The target is an XRE family transcriptional regulator from Clostridia, possibly a single domain of it.

Target sequence: MEVYKVIGCEMKNKGVTQTWVVNEANALDKSLNLTNNKLSAILSGKRKIAGEEFIALCRVLGLETHNFISKEKNASKAS

Starting antibody Fv, numbered sequentially along each of its heavy and light chains: VH: EVQLVESGGGLVQPGGSLRLSCAASGYTFTNSLIHWVRQAPGKGLEWIGGIDFNDLQTIFSPKFKGRFTISADTSKNTAYLQMNSLRAEDTAVYYCARDYNTPALDYWGQGTLVTVSS VL: DIQMTQSPSSLSASVGDRVTITCRASSSDPYLFVHWYQQKPGKAPKLLIYSTDSLESGVPSRFSGSRSGTDFTLTISSLQPEDFATYYCQQRSGTITFGQGTKVEIK

Structure prediction before any mutation:
């Protein structure tokens, strides 16, 4: 299961925009310096997600470990 | 100087339509959102939705999704709120507000009054 | 949607009083932020506190914000005449919701 695809799916399920997510993540960790360009590259699989970025994005989106391993069974229900 | 100026408010009959504008100036609009918030007379604040100037995607309160439309013209640095099938309970002052570096609504326009009355 | 239950709905206080306003969130998410706004009659809201406890530029230091569990608190340490206004809390996890407001009136 590709981490960036789970993140992208949850952004769609929550109906949030990319700039919204970037700003929320940077509010959680001021040193993160996430940008729209960096997040676009992460979401397309062109840039590997750093550990700090992964943690911040999960907190913004409400994702936990099970969201990355059991998503398929209940994907429509998670929206 | 950051400025947000709403316009387009006025008196409209029930069932009518109105388009509000929010003209923004004094900052870099990429990587920002503009939100619409309304306040009925004597009542609290109610978020409608917003638009992301990065890609023109919108975010909506579930209450207003499908009822109103938010759009923008990036060449004019202006966001729009299209309201259709207006009802008396839509009578309110409509504000636009900036969502930028600070993770809150840090600058607000003066508001524009919409009155829906027969 | 996360609901913000704001209390009290109104209060009367004298200049110099310590004033406390509370918003209770319907979520226990430890990373939830709450923002506070002041609105004077006939004016747009003004941001006071963002991210629960960070003071917006130009806001007097008598304003402060804090969190305990699901309760978020705005405190005015010594009420001034210009502080008579309505105060709103706001969360933005996935959506924006406001508390119902607290009107602070002069006694």
């Amino acid at each position: 299961m590709e981490v960036y695809k789970v993140i992208g799916c949850e952004m769609k399920n929550k109906g949030v925009t990319q700039t919204w997510v970037v700003n929320e993540a940077n509010a959680l960790d001021k040193s993160l310096n996430l940008t729209n360009n960096k997040l676009s590259a992460i979401l397309s699989g062109k840039r590997k997600i750093a550990g700090e970025e992964f943690i911040a994005l999960c907190r913004v989106l409400g994702l936990e470990t099970h969201n990355f391993i059991s998503k398929e069974k209940n994907a429509s229900k998670a929206s | 100087e950051v400025q947000l100026v709403e316009s387009g408010g006025g008196l409209v009959q029930p069932g009518g339509s109105l388009r509000l504008s929010c003209a923004a100036s004094g900052y870099t609009f990429t990587n920002s959102l503009i939100h619409w918030v309304r306040q009925a007379p004597g009542k609290g604040l109610e978020w409608i939705g917003g638009i992301d100037f990065n890609d023109l995607q919108t975010i909506f309160s579930p209450k207003f999704k499908g009822r109103f439309t938010i759009s923008a013209d990036t060449s004019k640095n202006t966001a729009y709120l299209q309201m259709n099938s207006l009802r008396a309970e839509d009578t309110a002052v409509y504000y636009c507000a900036r969502d930028y570096n600070t993770p809150a609504l840090d600058y607000w326009g003066q508001g524009t009054l919409v009155t829906v009355s027969s | 949607d996360i609901q913000m239950t704001q209390s009290p709905s109104s209060l009367s206080a004298s200049v110099g009083d310590r004033v406390t306003i509370t918003c209770r969130a319907s979520s226990s998410d430890p990373y939830l932020f709450v923002h506070w706004y002041q609105q004077k009659p006939g004016k747009a809201p003004k941001l006071l506190i963002y991210s629960t406890d960070s003071l917006e530029s130009g806001v007097p230091s008598r304003f402060s914000g804090s969190r305990s569990g699901t309760d978020f608190t705005l405190t005015i340490s010594s009420l001034q005449p210009e502080d008579f206004a309505t105060y709103y809390c706001q969360q933005r996890s996935g959506t924006i919701t406001f508390g119902q407001g607290t009107k602070v009136e002069i006694k």

All structures and changes in binding here are predictions, not measurements.

## Variant 1: heavy N101L

Heavy Asn101, in CDR-H3, has no steady contact with the target. In our computational screen, N101L is predicted to weaken binding sharply. The variant cannot be placed reliably on the target, a loss the contacts do not explain. The starting design remains the parent.

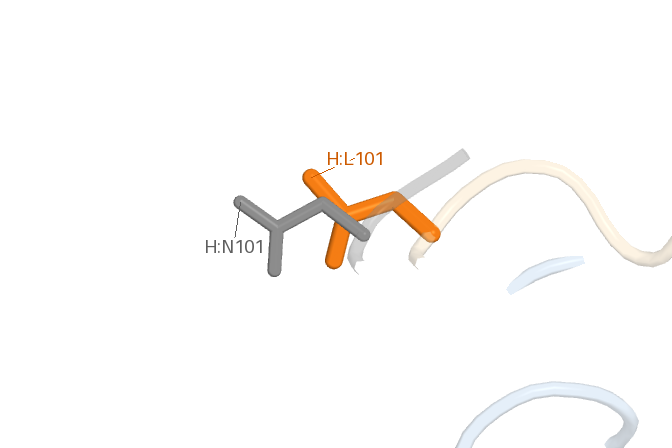
Heavy N101L, with the old side chain gray and the new one orange; target residues, blue in other close-ups, are too distant to appear. Each close-up shows one of several predicted models, with close polar atoms joined by dashes; some don't hold up in repeat predictions, and the text doesn't count them.

## Variant 2: heavy D52S/I59R, light Y31V

In CDR-H2, heavy Asp52 hydrogen-bonds to target Thr17 and Thr19, and heavy Ile59 rests against target Val16 and Trp20. Light Tyr31, in CDR-L1, meets target Leu28 and Arg59. This variant's engagement with the target likely fades greatly. No dependable complex emerges, perhaps because the edits disturb polar and nonpolar contacts together.

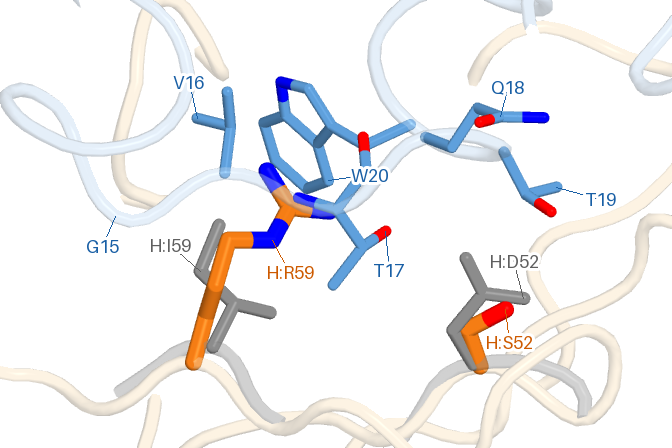
Heavy D52S/I59R overlaid on the parent's pose, near target Val16, Thr17, Thr19 and Trp20.

## Variant 3: heavy D99F/P103F, light Y31I

In CDR-H3, heavy Asp99 grazes target Trp20 and Asn23, and heavy Pro103 lies against target Ala27. Light Tyr31 hydrogen-bonds to target Arg59. With these edits introduced, predicted affinity falls steeply. The binding mode is unresolved. Two new rings may crowd the loop, though no edit is isolated.

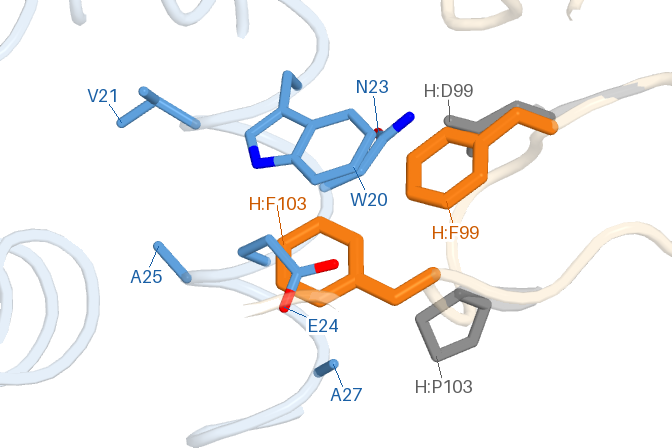
Heavy D99F/P103F overlaid on the parent's pose, near target Trp20, Asn23 and Ala27.

## Variant 4: heavy D99S, light Y31R/F33L

Heavy Asp99 brushes target Trp20 and Asn23, while light Tyr31 and Phe33 together cover target Ala27, Leu28 and Arg59. Swapped into the parent, these edits are expected to impair binding severely. No clear pose results. An arginine beside target Arg59 could be repelled, but the other edits may contribute.

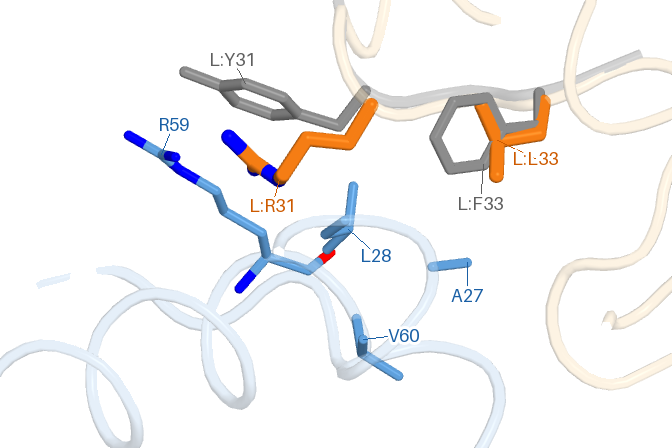
Light Y31R/F33L overlaid on the parent's pose, near target Ala27, Leu28 and Arg59.

## Variant 5: heavy S32Y

Heavy Ser32, in CDR-H1, just reaches target Thr19. From what the model says, S32Y likely diminishes binding greatly. The variant's placement is uncertain; tyrosine may be too large for this spot.

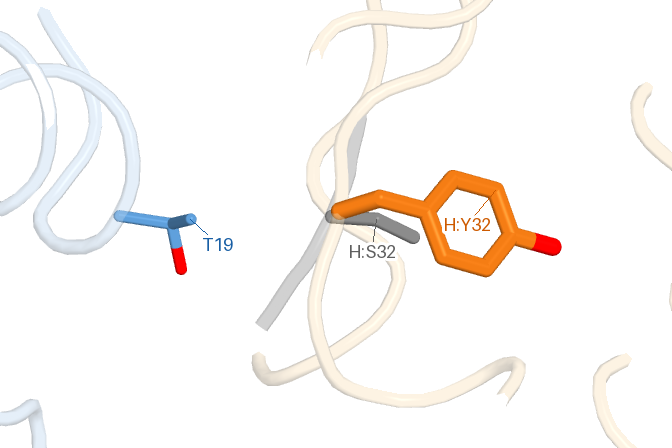
Heavy S32Y overlaid on the parent's pose, beside target Thr19.

## Variant 6: heavy N101L/T102S, light S93R

Heavy Asn101 and Thr102 in CDR-H3 and light Ser93 in CDR-L3 all lack steady target contacts. Swapping in these edits is predicted to make a stronger binder, and the variant becomes the parent.

Light Arg93 lies against target Val60 and hydrogen-bonds to its backbone. Heavy Leu101 and Ser102 skim target Asn23, which gains a hydrogen bond to heavy Asp99. Arginine's long reach plausibly helps, although credit cannot be assigned. Heavy N101L, unfavorable alone, is tolerated in this company.

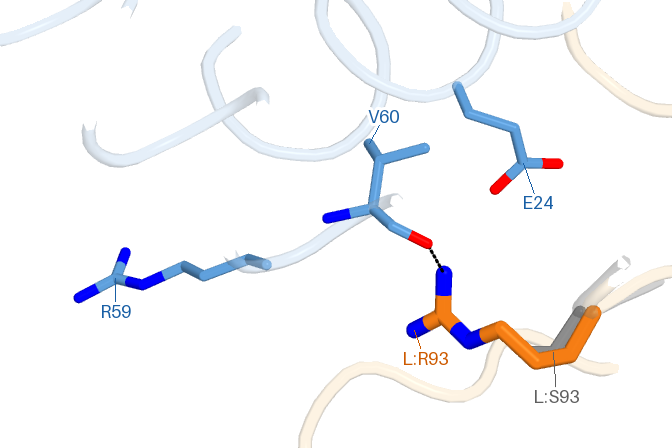
Light S93R with target Glu24, Arg59 and Val60.

## Variant 7: heavy D55E/I59L, light F33S

Heavy Asp55, in CDR-H2, grazes target Gln18, and heavy Ile59 now spans target Gly15, Val16, Thr17 and Trp20. Light Phe33 covers target Ala27 and Leu28. In our screen, the combination is predicted to weaken binding.

Heavy Leu59 keeps only target Thr17 and Trp20, while heavy Glu55 and light Ser33 make no lasting contact. Heavy Asp99 also loses its bond to target Asn23, and light Tyr31 leaves target Leu28. Reduced nonpolar contact probably accounts for part of the decline.

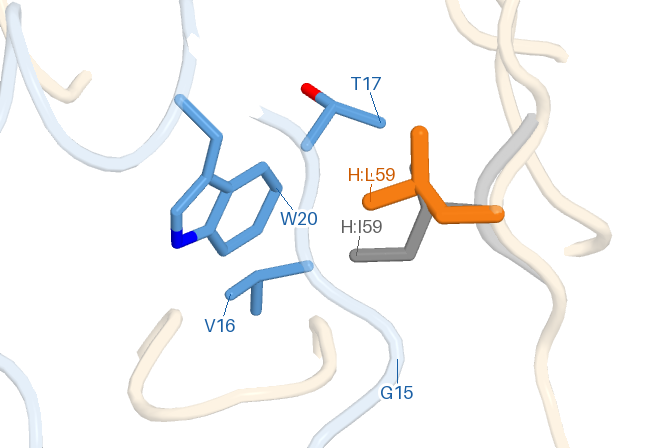
Heavy I59L with target Gly15, Val16, Thr17 and Trp20.

## Variant 8: heavy N54K

Heavy Asn54, in CDR-H2, sits against target Asn36. The N54K variant's engagement likely fades sharply. Lysine still reaches target Asn36, but the binder shifts position, suggesting that a long, charged side chain fits the original arrangement poorly.

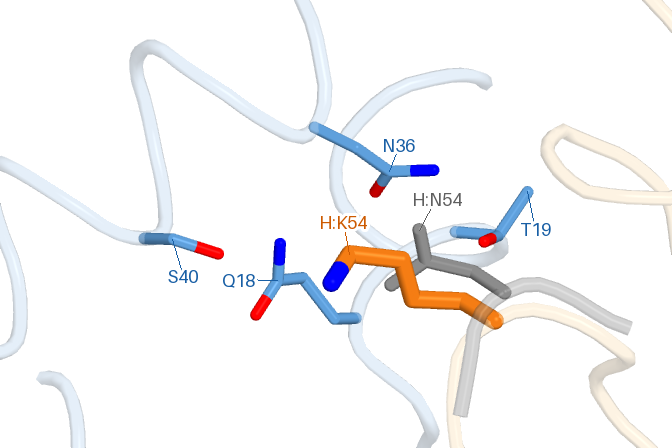
Heavy N54K with target Gln18, Thr19, Asn36 and Ser40.

## Variant 9: heavy L101I, light Y31W/R92H

Heavy Leu101 skims target Asn23, and light Tyr31 contacts target Leu28 and Arg59. Light Arg92, in CDR-L3, lies against target Trp20 and forms a salt bridge with target Glu24. With these edits introduced, computed affinity drops far below the parent's. No trustworthy pose is found. Histidine, shorter and mostly neutral, probably cannot keep the salt bridge, though its effect is not isolated.

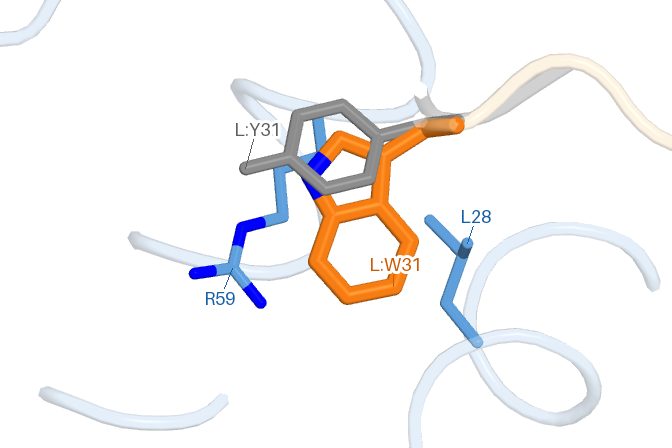
Light Y31W overlaid on the parent's pose, beside target Leu28 and Arg59.

## Variant 10: heavy T30N/D52E/Y100F

Heavy Thr30, in CDR-H1, has no steady contact; heavy Asp52 bonds to target Thr17 and Thr19; and heavy Tyr100 grazes target Asn23. Swapped into the parent, the edits greatly impair modelled binding. The complex is unresolved. Glutamate keeps the charge, but its extra length may misalign the hydrogen bonds; the other edits could also matter.

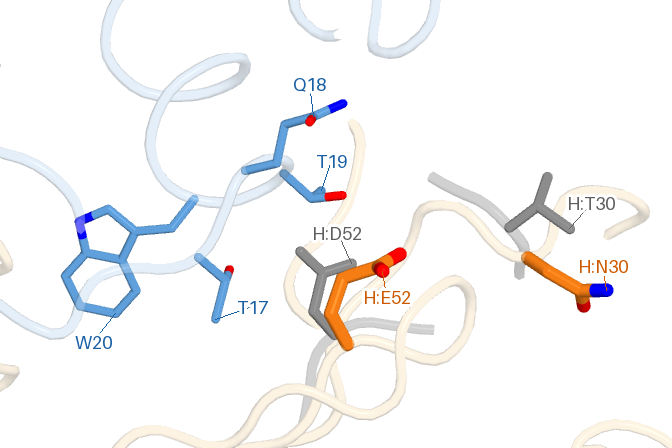
Heavy T30N/D52E overlaid on the parent's pose, with target Thr17, Gln18, Thr19 and Trp20.

## Variant 11: heavy I59N

Heavy Ile59 touches the target's Gly15–Thr17 loop and Trp20. According to the model, I59N likely diminishes binding severely. No reliable placement remains. Asparagine is similar in size but polar, so this patch appears to need a hydrophobic partner.

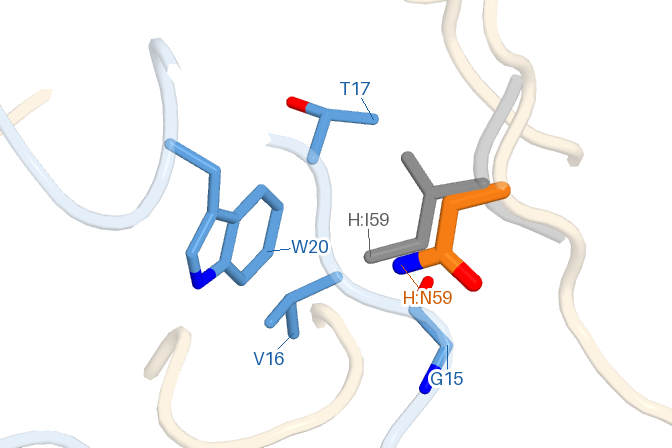
Heavy I59N overlaid on the parent's pose, near target Gly15, Val16, Thr17 and Trp20.

## Variant 12: heavy I59V, light R92Y/R93T

Heavy Ile59 and light Arg92 both touch target Trp20. Light Arg92 also pairs with target Glu24, and light Arg93 holds target Val60. Swapping in these edits is expected to leave a much weaker binder. Its pose is uncertain. Removing both positive charges near target Glu24 is a plausible cause, perhaps compounded by the smaller valine.

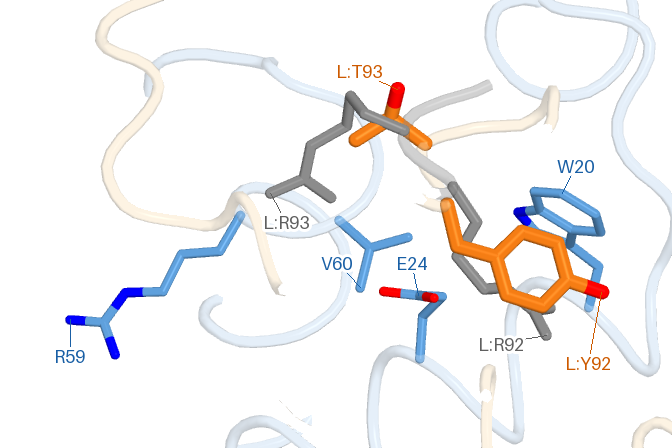
Light R92Y/R93T overlaid on the parent's pose, near target Trp20, Glu24, Arg59 and Val60.

## Variant 13: light F33L

Light Phe33, in CDR-L1, rests on target Ala27 and Leu28. In our screen, F33L is predicted to strengthen binding, and it is carried forward. Leucine keeps both partners, so the contacts alone do not explain the gain; a smaller hydrophobic side chain may fit the helix better. This suggests that variant 4 suffered from its other edits, although its parent differed.

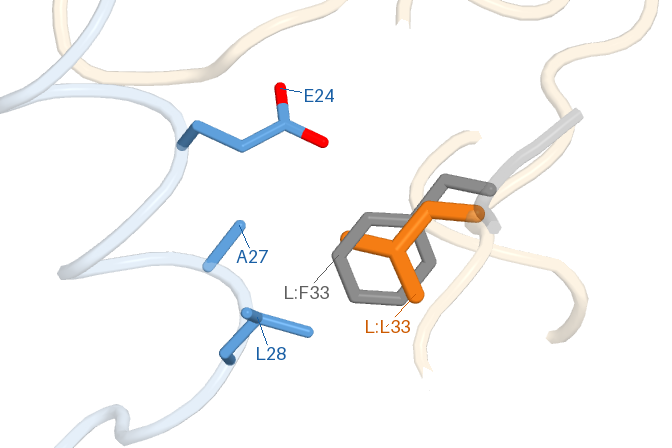
Light F33L with target Glu24, Ala27 and Leu28.

## Variant 14: heavy D99E/A104G, light I96L

Heavy Asp99 hydrogen-bonds to target Asn23, while heavy Ala104, also in CDR-H3, has no steady contact. Light Ile96, in CDR-L3, leans on target Trp20. This variant's engagement likely intensifies, and it becomes the parent.

Heavy Glu99 keeps the hydrogen bond, heavy Gly104 stays out of contact, and light Leu96 only brushes target Trp20. Heavy Trp47, in the framework, now meets that tryptophan. Heavy Asp52 gains a bond to the backbone of target Gln18, and heavy Gln57 replaces heavy Ile59 against target Thr17. The gain may come from this resettling, with no single edit shown to be responsible.

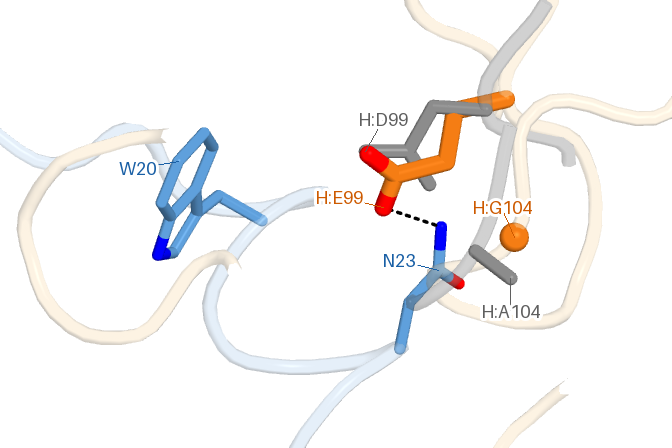
Heavy D99E/A104G with target Trp20 and Asn23.

## Variant 15: heavy S32H/L101N, light Y31W

Heavy Ser32 and Leu101 lightly touch target Thr19 and Asn23, respectively, and light Tyr31 lies against target Leu28 and Arg59. With these edits introduced, predicted affinity holds about steady, and the parent is kept. Each new residue retains the old contacts. Tryptophan seems an adequate substitute for tyrosine, which points to the other edits in variant 9 as its likelier problem.

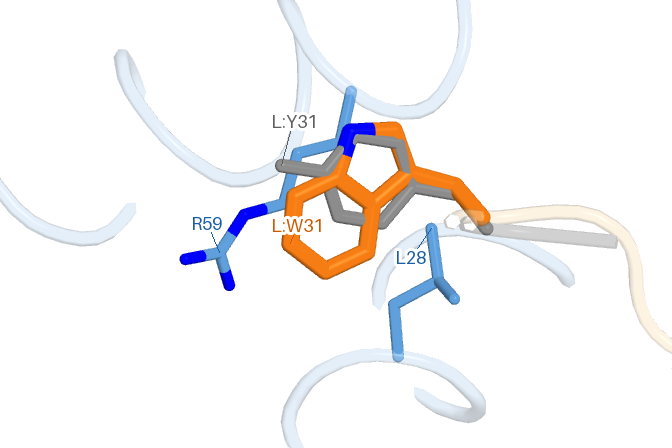
Light Y31W with target Leu28 and Arg59.

## Variant 16: heavy D52Y

Heavy Asp52 hydrogen-bonds to target Thr17 and Thr19 and to the backbone of target Gln18 and Thr19. Swapped into the parent, D52Y is predicted to impair binding drastically. No convincing complex forms. A bulky ring probably cannot reproduce the bonds of a compact carboxylate, in keeping with the losses in variants carrying serine or glutamate here.

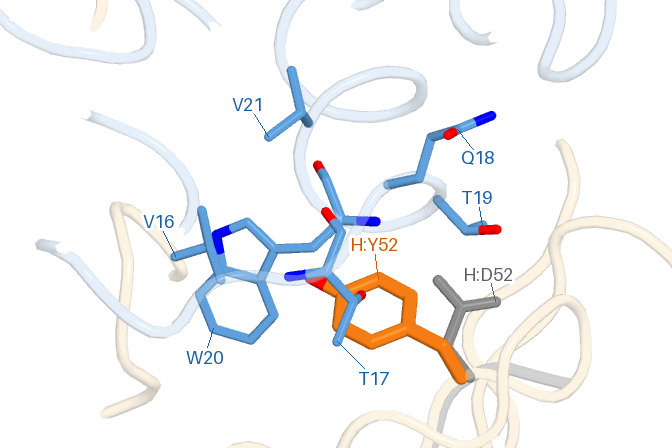
Heavy D52Y overlaid on the parent's pose, near target Thr17, Gln18, Thr19 and Trp20.

## Final design

The best design is variant 14, predicted to bind far better than the start and modelled with a confident interface. It carries heavy D99E/N101L/T102S/A104G and light F33L/S93R/I96L.

Final sequence: VH: EVQLVESGGGLVQPGGSLRLSCAASGYTFTNSLIHWVRQAPGKGLEWIGGIDFNDLQTIFSPKFKGRFTISADTSKNTAYLQMNSLRAEDTAVYYCAREYLSPGLDYWGQGTLVTVSS VL: DIQMTQSPSSLSASVGDRVTITCRASSSDPYLLVHWYQQKPGKAPKLLIYSTDSLESGVPSRFSGSRSGTDFTLTISSLQPEDFATYYCQQRRGTLTFGQGTKVEIK

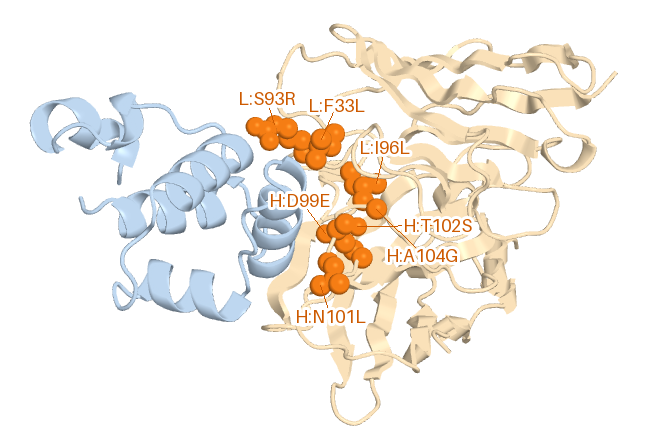
The final complex, with the target pale blue, the binder pale orange and side chains that differ from the start as orange spheres.

## What the target wants

The predictions favor a hydrophobic surround for target Trp20, supplied by heavy Leu33, Trp47 and Ile59 alongside heavy His35. Next to it, they favor a short acid at heavy 52 for target Thr17 through Thr19, an acidic hydrogen-bond partner at heavy 99 for target Asn23, and compact polar residues at heavy 31 and 54 for target Asn36.

On the light chain, they favor arginines at 92 and 93. Both form salt bridges with target Glu24 in the final design, and light Arg93 also bonds to the backbone of target Arg59 and Val60. Leucine at light 33 and an aromatic ring at light 31 suit the patch formed by target Ala27, Leu28 and Arg59.

Single edits argue against tyrosine at heavy 32 or 52, lysine at heavy 54, asparagine at heavy 59, and heavy N101L on its own. Combined edits warn, less directly, against removing the light-chain arginines or shrinking light 33 to serine.